Substitutions in a nanobody against a rhodanese-like protein

The target was a rhodanese-like domain-containing protein from Bacillota.

Target sequence: MKELETIAFREIEKYKNDRNCIIIDLRSGEQFREGHVDGAWNIPYEYLEEARSMLPRQKLLLLYCERGGTAMLAGKELMEKGYRVKAAVGGFEH

Starting nanobody, numbered sequentially along the chain: DVQLVESGGGLVQPGGSLRLSCAASESIFGMGSMAWYRQGPGEQRELVAVISITGESLYADSVKGRFTISRDNAKNMVYLLMSNLRPEDTAVYYCNRLSDSPWGQGTQVTVSS

Modelled complex:
Amino acid sequence: MKELETIAFREIEKYKNDRNCIIIDLRSGEQFREGHVDGAWNIPYEYLEEARSMLPRQKLLLLYCERGGTAMLAGKELMEKGYRVKAAVGGFEH
Amino acid sequence: DVQLVESGGGLVQPGGSLRLSCAASESIFGMGSMAWYRQGPGEQRELVAVISITGESLYADSVKGRFTISRDNAKNMVYLLMSNLRPEDTAVYYCNRLSDSPWGQGTQVTVSS
């Protein structure tokens, strides 16, 4: 059984130009507009399942939110559906 | 409240092209990610394309390579350029934010020979 992998939030910015990774900001559109990790896609958690099939299965999805709880939940859901994912510990707490 | 008005639909033959437009009553820059959805006869509404504030886009597999979403923040417009249309693309198309907001009336696209 796979275990959800994690990554420290401060390490996510190292992947902003990595074409094999997609950084996903799970916070609201309003929070994203106020500040976000450069290169991140804003997909608020409540819309993630609706958008899930559009996400590439061959890339690593790096998820973050405000404090890490939502990213862990979303990461587990995506991993169970066969996506490659890491959830951030910590988050964009501005 | 934000109002979104879709237009540009119509009857087209398979292989044809259409450009859908979405006019917003407020600045779409402040709305964040924008999306096109569609709902075919007897089907659930499905997400077709998303475009971020900065113009990056994602597409459903069923339309990838044929549809292009774009936005013009200065004109408060979102577009969906549809090419190489197929009968299964027949649906009412809706523009919306990738967040909780009311749906517009949509615009009907019918692909039939």

Every structure and outcome here reflects a computed picture of the interface, and none was measured in a laboratory.

Round 1 tried F29W in the binder's CDR1, and predicted affinity stayed about level. F29 had no stable contact with the target, and the variant could not be placed reliably, so the role of the larger ring was unknown. The starting sequence remained the working design.

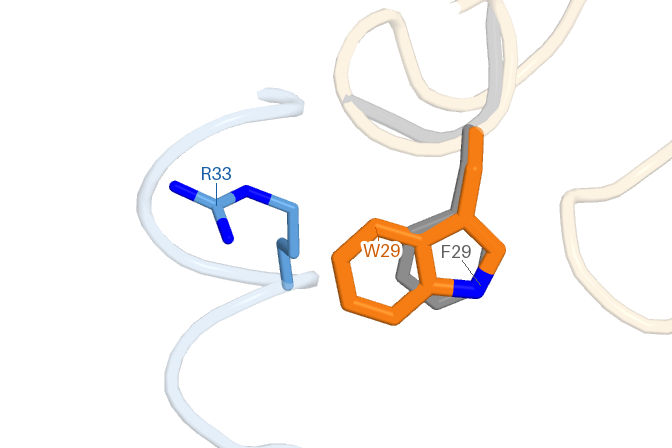
F29W laid onto the earlier pose near target R33, with the old side chain gray, the new one orange and the target blue. Here and below, any dashes link polar atoms that lie close in one sampled model; the text counts only contacts that most of the models share.

Round 2 paired F29W with S33N, also in CDR1, and again came out roughly even. Binder S33 had only grazed target N42. Asparagine offered a longer polar side chain, but the modelled pose was too uncertain to assign it contacts. Neither substitution was kept.

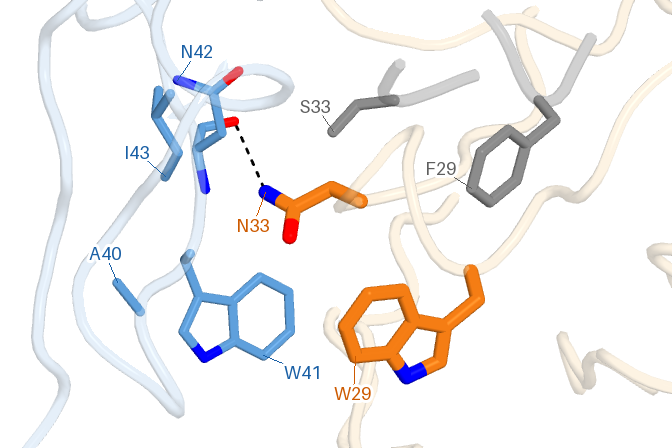
S33N and F29W with target A40, W41, N42 and I43.

Round 3 made L98F and D100P in CDR3, and predicted affinity rose sharply. Binder L98 had rested against target I43 alone, whereas F98 reached I43, P44 and Y47. The broad ring plausibly covered this largely nonpolar patch better. At binder position 100, a backbone hydrogen bond to target Y47 gave way to a glancing contact, although proline may have stiffened the loop. The two effects were not separated, and both substitutions entered the working design.

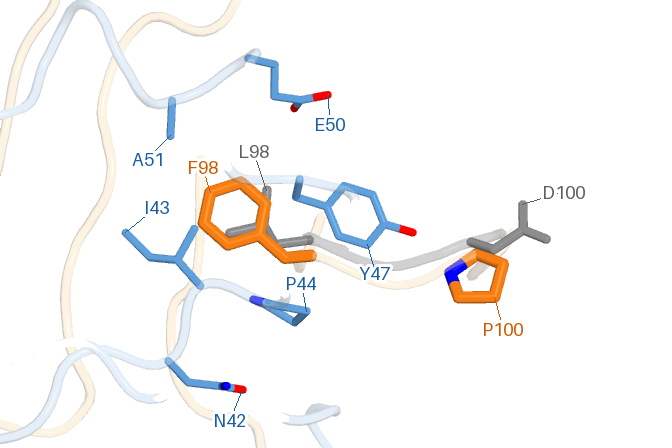
L98F and D100P with target I43, P44 and Y47.

Round 4 combined S33Q, I53L, L58F and F98I, and came out far behind in the prediction. Binder Q33 kept the hydrogen bond that serine now made to the backbone of target N42. In CDR2, L53 lost isoleucine's contact with target F32, while F58 stayed on target W41 but exchanged M54 for I22, P56 and K59. Binder I98 held only target I43.

The pose also shifted. Despite gains that included a salt bridge from binder E56 to target K59, hydrogen bonds were lost from binder Y37 to target E50 and from the binder's S99 backbone to target Y47. No single substitution could be blamed, and all were dropped.

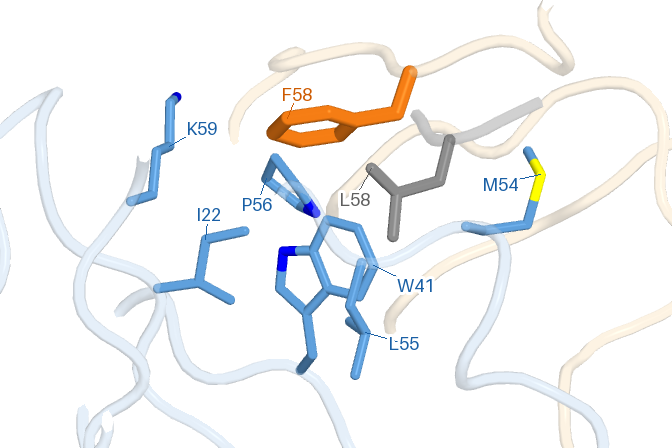
L58F with target I22, W41, M54, P56 and K59.

With E56Y in round 5, predicted affinity fell steeply. Both glutamate and tyrosine at this CDR2 position lay against target W41, so the contacts did not explain the loss. Added bulk or the missing negative charge may have mattered. The working design kept E56.

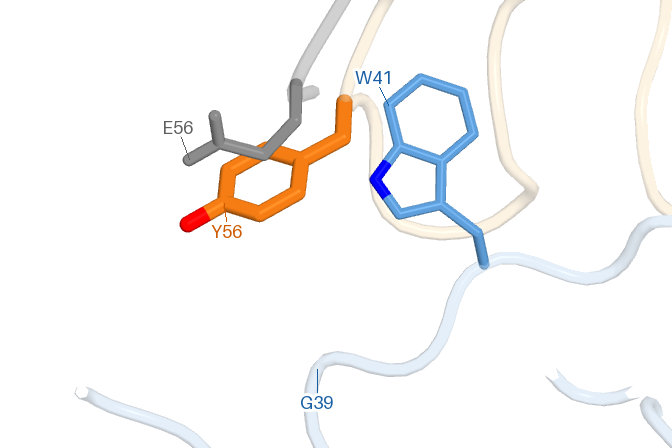
E56Y beside target G39 and W41.

Round 6 tested F98H, which came out far behind in the prediction and was discarded. Binder F98 had spanned target I43, P44 and Y47, while the histidine variant had no dependable pose. A smaller, more polar ring was probably a poor match for that patch.

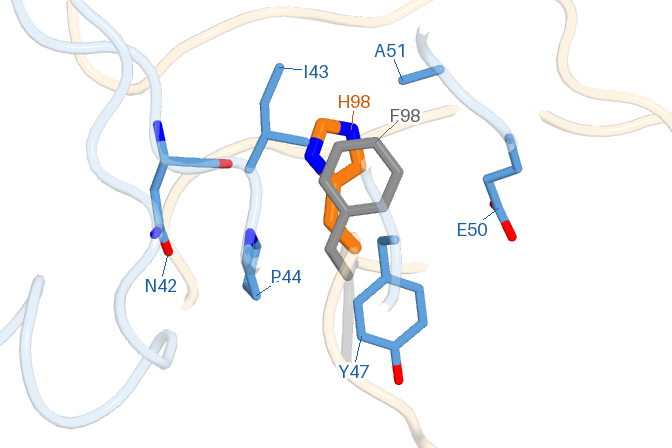
F98H laid onto the earlier pose, near target I43, P44 and Y47.

In round 7, E56D raised predicted affinity and joined the working design. Aspartate lay against target W41 just as glutamate had, so no new partner accounted for the gain. Read alongside E56Y, the result suggested that this binder position preferred a short acidic side chain to a longer or bulkier one.

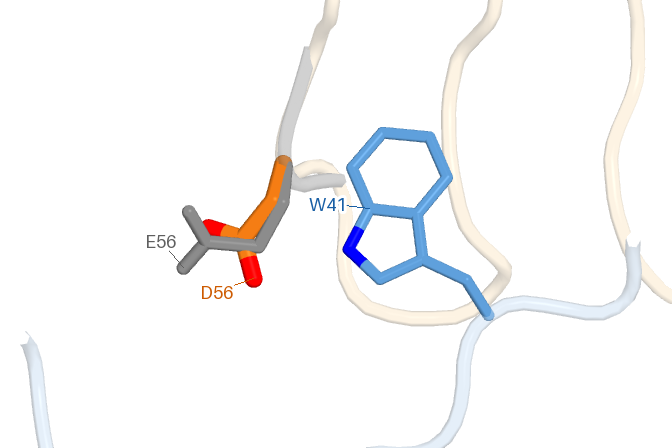
E56D beside target W41.

Round 8 introduced G30W, S33L, I51Y and S52M, and predicted affinity fell by a wide margin. Binder W30 leaned on target R33, which glycine had only brushed. Binder M52 kept serine's contact with target W41, while Y51 lost isoleucine's faint one. Binder L33 touched target N42 but, lacking a hydroxyl, gave up the hydrogen bond to its backbone.

Elsewhere, binder T54 gained target G39, but binder Y37 and V50 no longer nestled against target E50 and W41, respectively, and binder S99 lost its hydrogen bond to target Y47. The larger side chains may together have crowded the interface. None was retained.

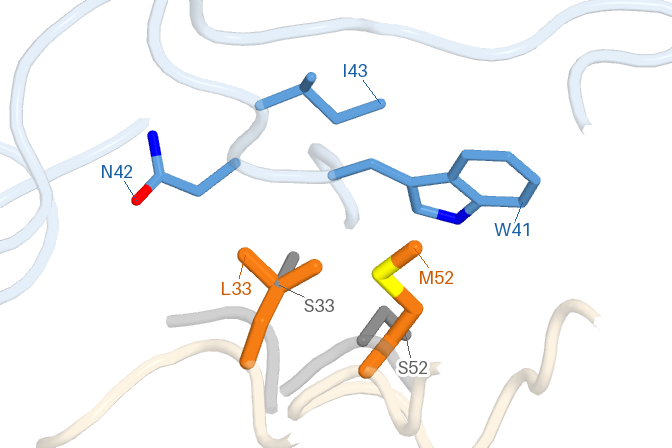
S33L and S52M with target W41, N42 and I43.

S52G and F98S, in round 9, left the variant far behind in the prediction, and it was set aside. Binder S52 had contacted target W41, and binder F98 had covered target I43, P44 and Y47, but the new complex was too uncertain to interpret. Losing the ring was a likely cause, given round 6, though S52G could have contributed.

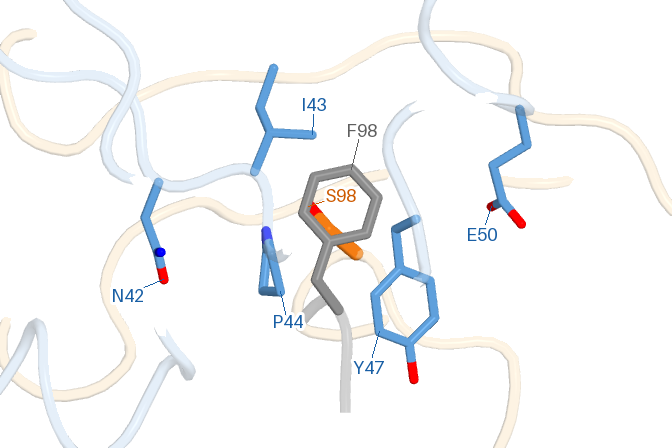
F98S laid onto the earlier pose, near target I43, P44 and Y47.

Round 10 made G32A and Y59W, and predicted affinity fell. In CDR1, A32 settled against target F32 and N42, which glycine had hardly reached. In CDR2, W59 only skimmed target M54, as tyrosine had. The contacts gave no clear reason for the decline, a reminder that closer packing need not improve a design. The working design was unchanged.

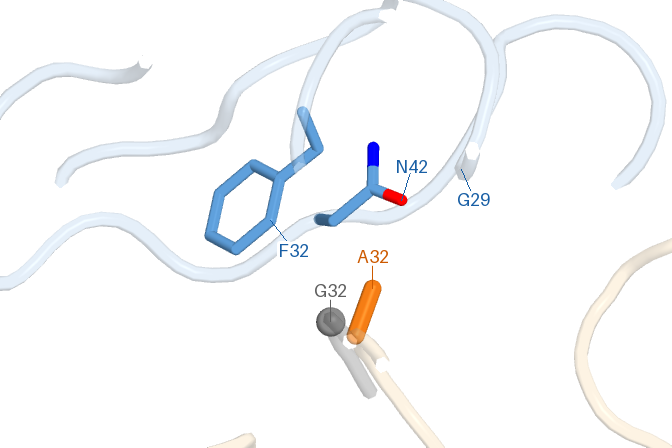
G32A with target G29, F32 and N42.

Round 11 brought together G32N, S33T, S52A and R97Y, and came out ahead in the prediction. Binder N32 formed a hydrogen bond to target R33, where glycine had offered only light contacts with target F32 and N42. Binder T33 preserved the bond to the backbone of target N42 and added contact with W41, consistent with threonine carrying a methyl group beside its hydroxyl.

Binder A52 sat against target W41 as serine had. In CDR3, Y97 gave up arginine's salt bridge with target E30 and found no lasting partner. The gain belonged to the set as a whole, and all four substitutions were carried forward.

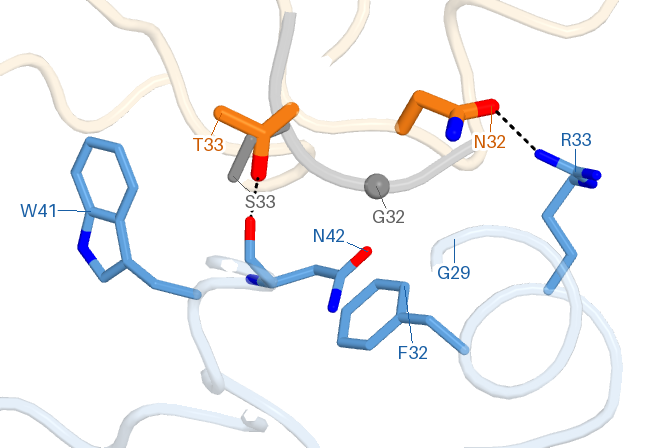
S33T and G32N with target F32, R33, W41 and N42.

Round 12 reversed one of them with A52S, and predicted affinity held about steady. Either small side chain fitted against target W41, so S52A was unlikely to have driven the previous gain. The working design kept alanine.

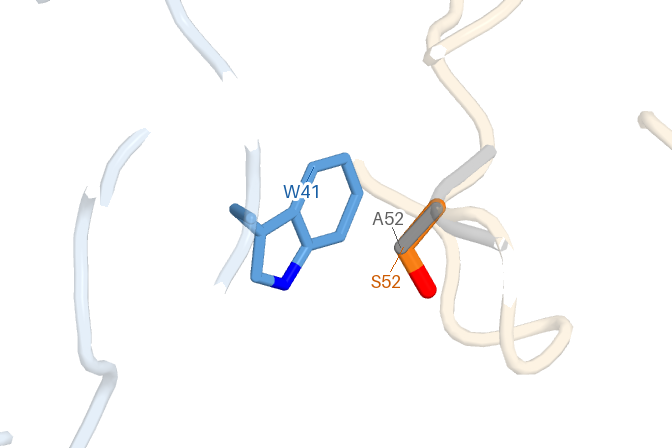
A52S beside target W41.

Round 13 made F98I alone, and predicted affinity fell heavily. Isoleucine touched target Y47 but lost I43 and P44. Binder P100 gained contact with target Y47, while binder L47 lost target E50. Unlike round 4, this comparison isolated the substitution, and it suggested that being hydrophobic was not enough without the ring's reach and flat shape. F98 stayed.

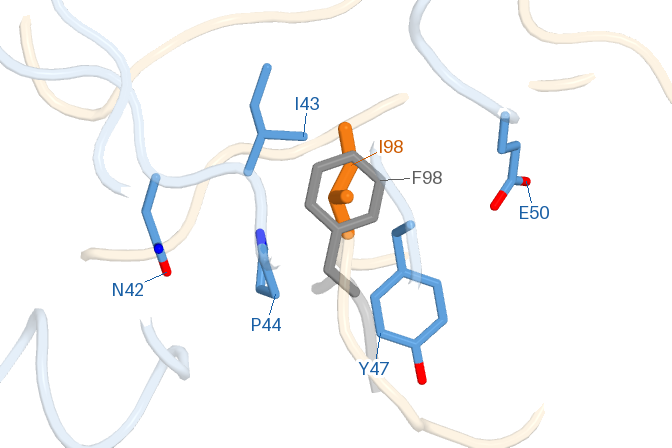
F98I with target I43, P44 and Y47.

S101T, in round 14, made little difference to the prediction and was not adopted. Neither side chain at this CDR3 position engaged the target consistently, so the added methyl presumably had nothing to act on.

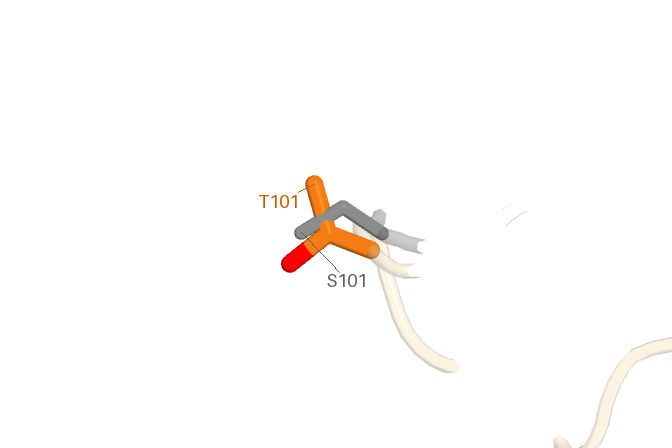
S101T, with no target residue close enough to be drawn.

Round 15 tried Y59F, and predicted affinity was essentially unchanged. Both rings made only marginal contact with target M54, and the hydroxyl appeared dispensable. Tyrosine remained in the working design.

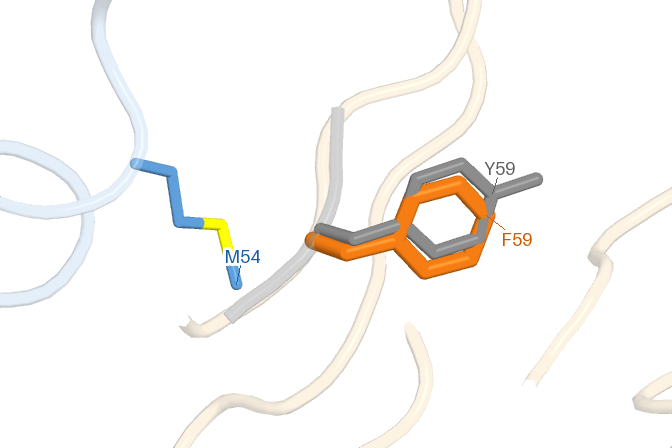
Y59F near target M54.

Round 16 combined N32G and A52S, which came out about even in the prediction and were not kept. Binder G32 lost the hydrogen bond to target R33 and merely brushed target F32, while binder S52 stayed against target W41. Binder L47 also lost contact with target E50. Since both reversions were tolerated, the gain in round 11 probably came from S33T, R97Y or the two together.

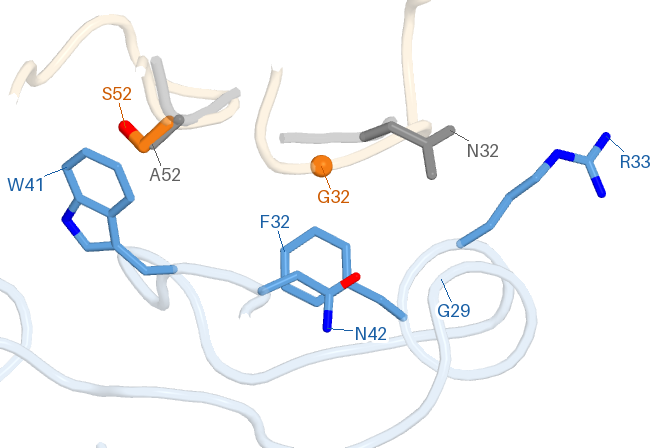
N32G and A52S with target F32, R33 and W41.

The best design overall was the one from round 11, which carried G32N, S33T, S52A, E56D, R97Y, L98F and D100P. It came out far ahead of the start in the prediction, and its interface was modelled with confidence.

Final sequence: DVQLVESGGGLVQPGGSLRLSCAASESIFGMNTMAWYRQGPGEQRELVAVIAITGDSLYADSVKGRFTISRDNAKNMVYLLMSNLRPEDTAVYYCNYFSPSPWGQGTQVTVSS

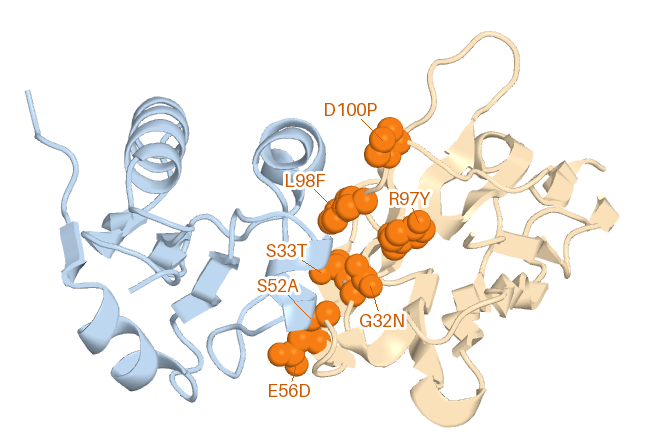
The whole final complex, with the target pale blue, the binder pale orange and the side chains that differ from the start as orange spheres.

The predictions most clearly favored phenylalanine at binder position 98, spread across target I43, P44 and Y47, next to a backbone hydrogen bond from binder S99 to target Y47. Around target W41 they favored compact binder side chains: alanine or serine at 52, aspartate at 56, and a small hydroxyl-bearing residue at 33, possibly best as threonine, bonded to the backbone of target N42.

The rest of the modelled interface relied on residues that were never varied singly. Nonpolar binder V50 and L58 covered target W41 and M54, and binder I53 met target F32 and H36. From the framework, L47 lay against target E50, A51 and M54, and Y37 hydrogen-bonded to E50. Binder M31 and N32 reached target R33, though the N32 bond seemed optional.

The predictions argued against histidine or isoleucine at binder position 98, probably serine there too, and tyrosine at 56. They also disfavored the combinations that put bulkier residues at 33 and in CDR2, where new contacts came at the cost of existing hydrogen bonds.